The target was a nitroreductase family deazaflavin-dependent oxidoreductase from Chloroflexota.

Target sequence: MWYNPFLSMILHSPLHSLLSGNLLALTYTGRKSGRTYTTPVNYVRDGDHLWATSYRTRTWWRNLCGGVPVSLQLQGRRVQATGQVLEDEVAVAEALSAYLSQVPGWAKYFKVGLKANGQPDHNDLARAAKERVMIQFRLR

Starting nanobody, numbered sequentially along the chain: QVQLQESGGGLVQPGGSLRLSCAASGDTYSSDITGWYRQSPGKQRELVATILSIGSTYHVYSVKGRFTISRENAKNAWYLQMNSLKPEDTGVYYCHAPHFSGPSSWGQGTQVTVSS

Structure prediction before any mutation:
Amino acid sequence: MWYNPFLSMILHSPLHSLLSGNLLALTYTGRKSGRTYTTPVNYVRDGDHLWATSYRTRTWWRNLCGGVPVSLQLQGRRVQATGQVLEDEVAVAEALSAYLSQVPGWAKYFKVGLKANGQPDHNDLARAAKERVMIQFRLR
Amino acid sequence: QVQLQESGGGLVQPGGSLRLSCAASGDTYSSDITGWYRQSPGKQRELVATILSIGSTYHVYSVKGRFTISRENAKNAWYLQMNSLKPEDTGVYYCHAPHFSGPSSWGQGTQVTVSS
């Protein structure tokens, strides 16, 4: 379960600046239930796009397949976006390489080593991509 | 349906340069991630470089500083400038465009041979 009610509460409050750097609250509609869910998600920014990742075994990202409208609590603001998912291992490895290049200090949490010049190791990225999907949010 | 066409491969001496091009065609093609891969004889296809639509890049360690990926969004094209080529860079180079709703697109490949 990715949901944390106290963390979500902080992200919707004046204290958002302490947690908003690389964390957003994602609000989406469950495909089966029709209910609205909110979950915290780590992200990196790429222009008008945000990238996030999840283990394939999680269920939340499945509700975003096919280009789905979502609401984000992002850096103190509520923003509308379209969520999309990359599942293909090659595609995931490419997106993850760009993702971790922006946050190389997170590479250890993905079991991705860093080369001597500090960049993520591409063999480790390919391995990590087998267990993960990548999620893109296109801001509207 | 998206089609990718590579060009610019060939035979070059060690220390030389080549520029590979990938042109994407299709009705409403747009890709937020594109990349180059290569396959040396007897080896698996491996990532060389990737680029996001706004220009963030990743180059694998063995080519960083020698190869540069770039893209022209207006033309749906991306490129691989290969400098200081070495014999171990020999292989078939493929361009790749992942898609959110469907299978990824691959080019047919272009041969790069670096030999004295």

Every structure and binding effect described here was predicted by computation, not measured.

## Step 1: D32L+H96I+F100W

The nanobody carrying D32L+H96I+F100W was predicted to bind much more weakly than the starting design, which remained the baseline. Binder D32 had formed a salt bridge with target R138, H96 had hydrogen-bonded to target E94, and F100 had lain against target W51, Q84, V85, L86 and Q136. The variant could not be placed reliably on the target. Losing two polar groups or enlarging the ring could have been responsible, but the effects could not be separated.

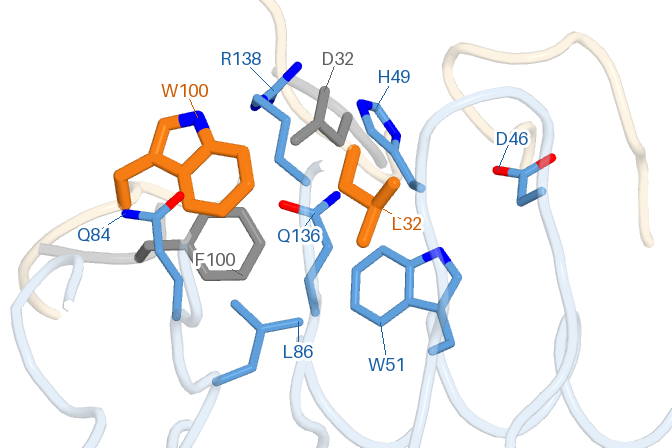
D32L and F100W are overlaid on the baseline pose near target W51, Q136 and R138, with old side chains gray, new ones orange and target residues blue. Throughout, dashed lines are the polar contacts of just the one model drawn; the text goes by what most predictions agree on, which may be fewer bonds.

## Step 2: Y58F

Y58F was predicted to weaken binding greatly and was discarded. The binder's tyrosine had rested against target S97, P120, H122 and L125, hydrogen-bonding to the backbone of P120 and H122. Phenylalanine lacks only the hydroxyl, yet no dependable binding arrangement emerged, suggesting that a polar group here helped position the starting design.

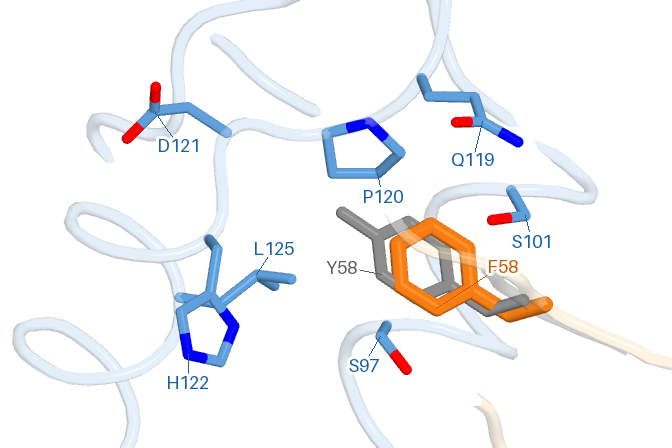
Y58F is shown beside target S97, P120, H122 and L125.

## Step 3: F100L

With F100L, the nanobody was predicted to bind much more weakly, and the baseline stood. Its placement on the target also became uncertain. Leucine is hydrophobic but smaller than phenylalanine, and probably could not reproduce the fit of a flat ring against the target strands bearing W51, Q84 to L86, and Q136.

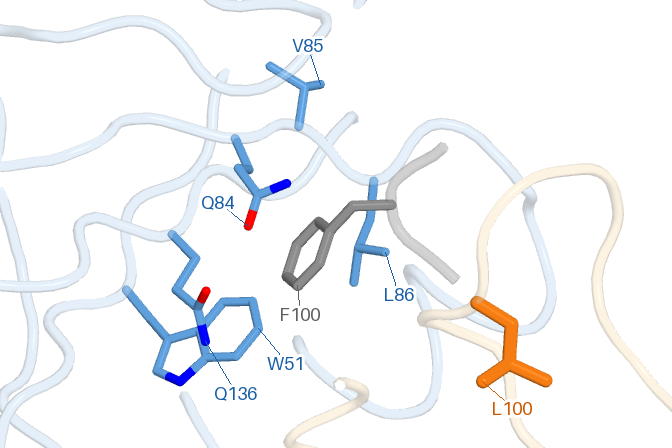
F100L is overlaid on the baseline pose among target W51, Q84, V85, L86 and Q136.

## Step 4: D32T

D32T was predicted to strengthen binding and entered the baseline. Threonine preserved the aspartate's contact with target H49 and its hydrogen bond to Q136, while giving up the salt bridge to R138. That charge pair was evidently dispensable, perhaps because a small, neutral polar group costs less to remove from water than a carboxylate does.

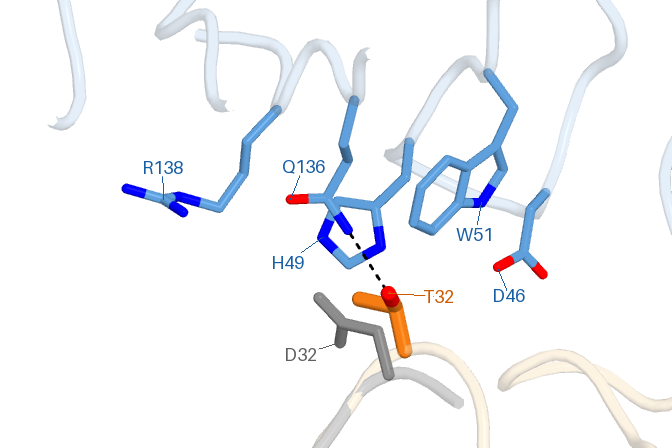
D32T appears with target H49, Q136 and R138.

## Step 5: I54G

The I54G variant was predicted to bind more tightly and became the baseline. Glycine lost the isoleucine's side-chain contact with target D46 but kept the backbone hydrogen bond to it. Nearby, binder G55 gained its own backbone bond to D46, S53 hydrogen-bonded to target H49, and L52 reached target W51, although binder H96 lost its packing against target E94. Glycine's flexibility may have let the CDR2 loop settle around the aspartate.

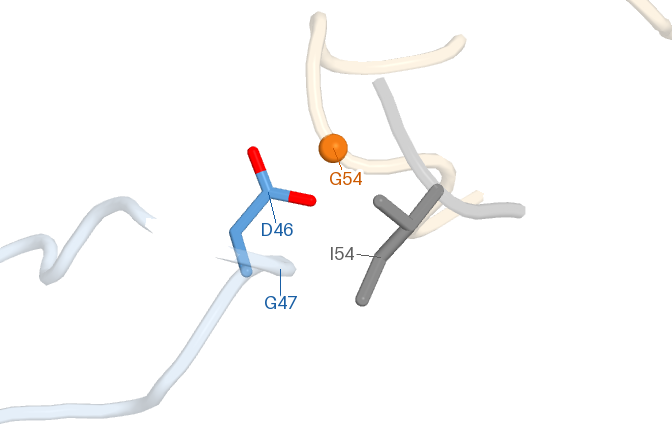
I54G is shown next to target D46 and G47.

## Step 6: Y58N

Y58N was predicted to weaken binding, so tyrosine stayed. Asparagine hydrogen-bonded to target S97 and touched A98, but lost the tyrosine's contacts with target Q119, P120, H122 and L125. Binder V60 and Y61 also lost contacts with target H122 and K115, respectively. The shorter side chain seemed to offer some polar anchoring without the reach of the ring.

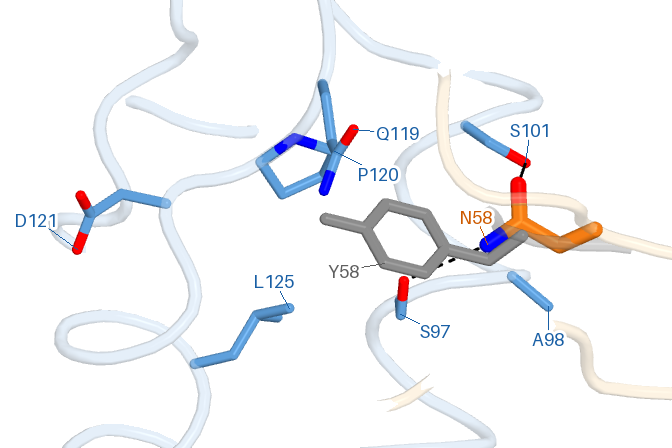
Y58N is drawn with target S97, A98, Q119 and P120.

## Step 7: I33L+S56L+T57M

Together, I33L+S56L+T57M were predicted to strengthen binding, and all three were carried forward. Binder L33 kept contact with target E94 and A95 but not W51. L56 retained a backbone hydrogen bond to target D46 and replaced serine's side-chain bonds to D46 and Q102 with packing. T57 had only grazed target A98 and S101, and M57 made no lasting contact.

Elsewhere, binder S31 gained a backbone bond to target Q136, and binder L47 met target E94. Y58 gained contact with target A98 while losing its bonds to P120 and H122, so those bonds were not essential in this setting. The benefit may have come from this broader resettling, and no single substitution could be credited.

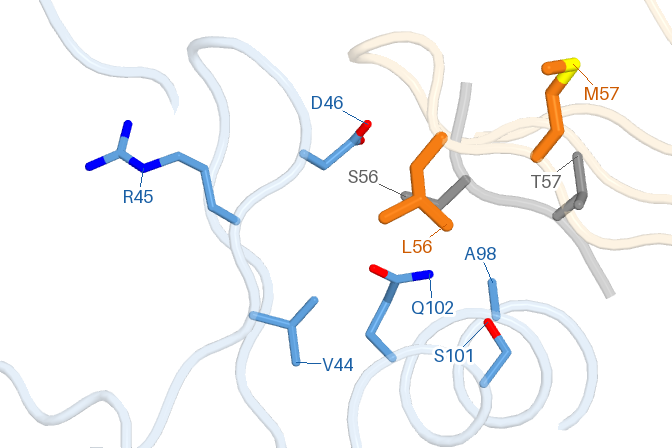
S56L and T57M are shown near target D46, A98, S101 and Q102.

## Step 8: S31F

S31F left predicted binding about the same and was not adopted. The serine's backbone hydrogen bond to target Q136 disappeared, and phenylalanine found no stable partner. That bond appeared to contribute little.

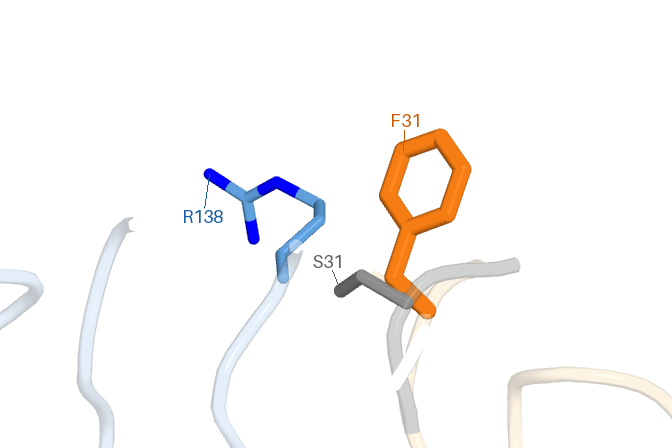
S31F is pictured with target R138.

## Step 9: G54D

G54D was predicted to weaken binding sharply, and glycine was retained. Its backbone had hydrogen-bonded to target D46, whereas the variant had no well-defined bound position. Aspartate probably brought negative charge too close to D46, and may also have restricted the loop's shape.

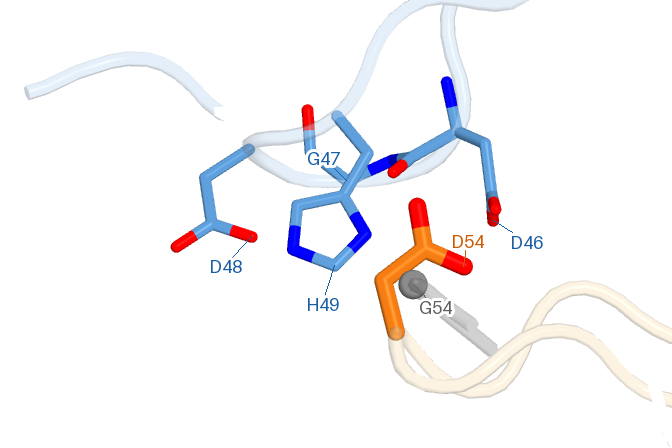
G54D is overlaid on the baseline pose beside target D46, G47, D48 and H49.

## Step 10: L52P+G55D+P98A

The L52P+G55D+P98A variant was predicted to bind much more weakly and was set aside. Proline at binder position 52 still touched target W51 and A98 but lost D46. D55 kept the backbone bond to target D46, and binder A98 still met target A91. These modest changes did not explain so large an effect. Loop distortion by proline or repulsion between D55 and target D46 was plausible, but neither was isolated.

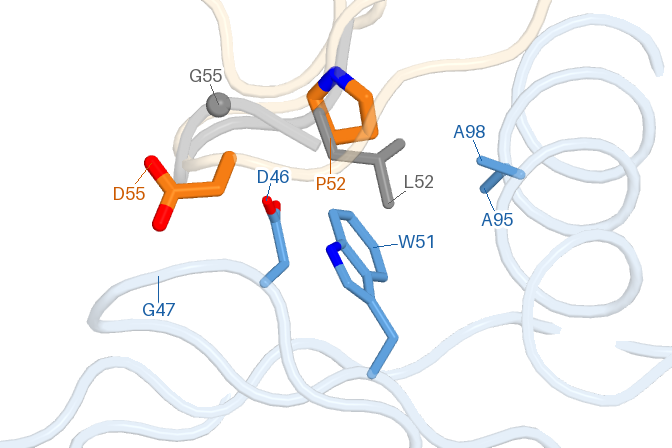
L52P and G55D appear with target D46, W51 and A98.

## Step 11: L52R

L52R was predicted to weaken binding greatly, leaving the baseline unchanged. Arginine formed a salt bridge with target D46 and a hydrogen bond to Q102, but gave up leucine's contact with target W51. Binder L47 also lost its contact with target E94, and binder T50 its hydrogen bond to that residue. The new polar interactions apparently could not replace the fit of a compact hydrophobic side chain.

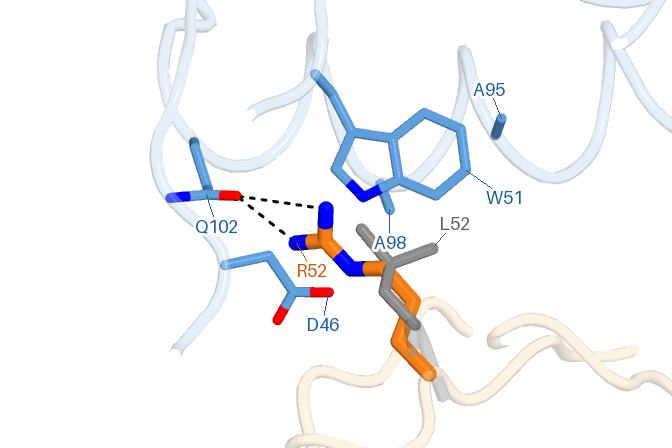
L52R is shown among target D46, W51, A98 and Q102.

## Step 12: S104D

With S104D, the nanobody was predicted to bind more weakly, so serine was kept. It had hydrogen-bonded to target D88, whereas aspartate placed a second carboxylate against that residue. Exchanging a hydrogen bond for like-charge repulsion was the likely cost.

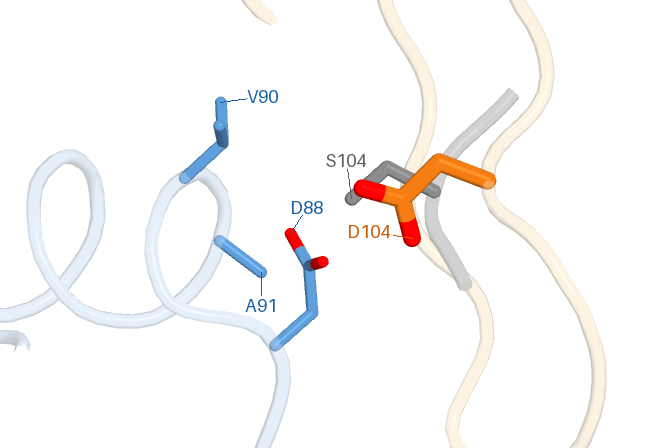
S104D is drawn beside target D88, V90 and A91.

## Step 13: L33F

The L33F variant was predicted to bind about as tightly as the baseline and did not replace it. The ring kept contact with target E94, lost A95 and reached W51 and L86. Binder F100 also regained target W51, but L52 lost contact with target D46, and S31 its bond to target Q136. Gains and losses seemed to cancel.

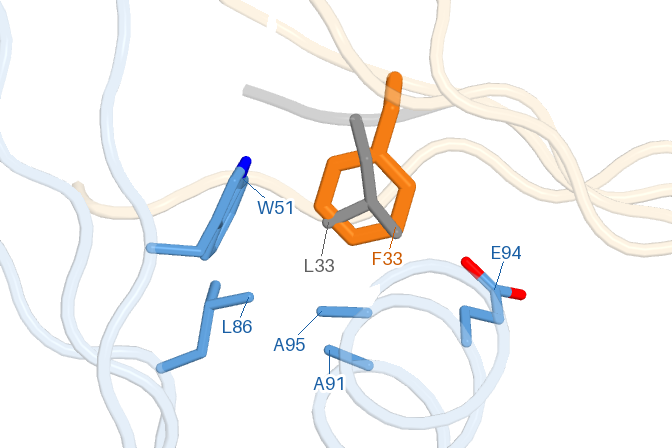
L33F appears among target W51, L86, E94 and A95.

## Step 14: T32S+L52N+F100H

T32S+L52N+F100H was predicted to weaken binding severely and was dropped. Binder T32 had only brushed the target, while L52 had lain against target D46, W51 and A98, and F100 against target Q84 to L86 and Q136. No reliable complex emerged for the variant. Making two hydrophobic contact residues more polar was a likely cause, though individual contributions were unresolved.

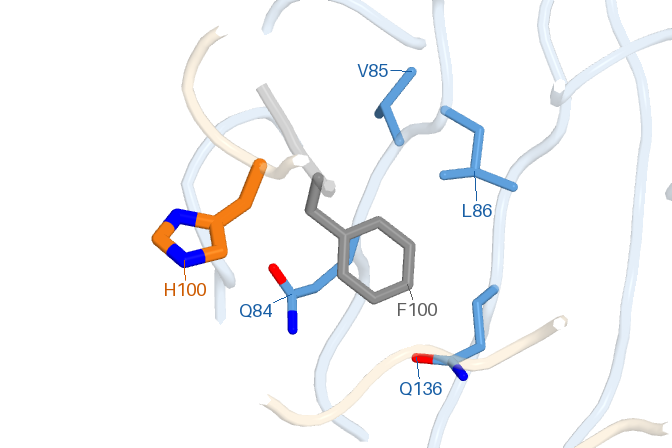
F100H is overlaid on the baseline pose near target Q84, V85, L86 and Q136.

## Step 15: S101T

Predicted binding was essentially unchanged by S101T in the binder, and the baseline stood. Neither serine nor threonine engaged the target consistently, in keeping with a neutral result.

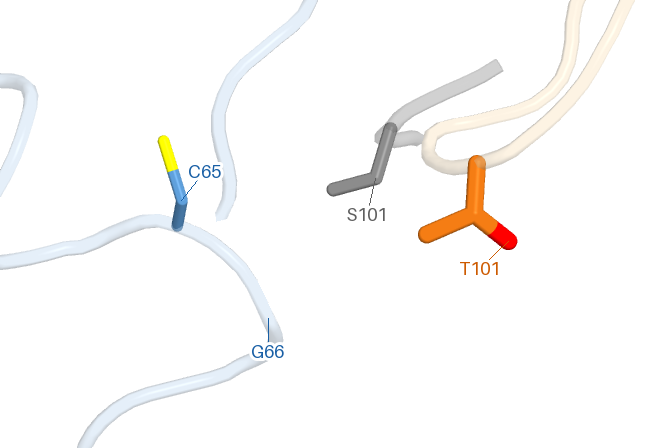
S101T is shown with target C65 and G66.

## The resulting design

The best design carried D32T+I33L+I54G+S56L+T57M and was predicted to bind much more tightly than the starting nanobody, through a confidently modelled interface.

Final sequence: QVQLQESGGGLVQPGGSLRLSCAASGDTYSSTLTGWYRQSPGKQRELVATILSGGLMYHVYSVKGRFTISRENAKNAWYLQMNSLKPEDTGVYYCHAPHFSGPSSWGQGTQVTVSS

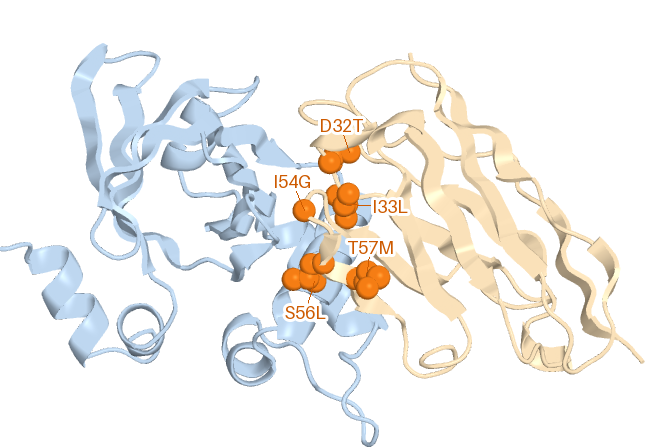
The whole final complex is shown with the target pale blue, the binder pale orange and side chains that differ from the start as orange spheres.

The predictions favored a binder that surrounded two target carboxylates with hydrogen-bond donors. Target D46 was held by the binder's backbone from S53 to L56, with glycine the best residue tried at 54. Target E94 was bonded by binder Y37, T50, H96 and the backbone of G35, although none of these was varied alone. Around these anchors, the preferred binder side chains were a compact hydrophobic leucine at 52, tyrosine at 58 against the target helix, phenylalanine at 100 against the strands, and small neutral hydroxyl residues at 32 and 104. Position 33 accepted leucine or phenylalanine, and 31 and 101 tolerated the substitutions tried.

The predictions disfavored acidic residues facing target D46 or D88, arginine at binder position 52, and loss of either the ring at 100 or the tyrosine at 58.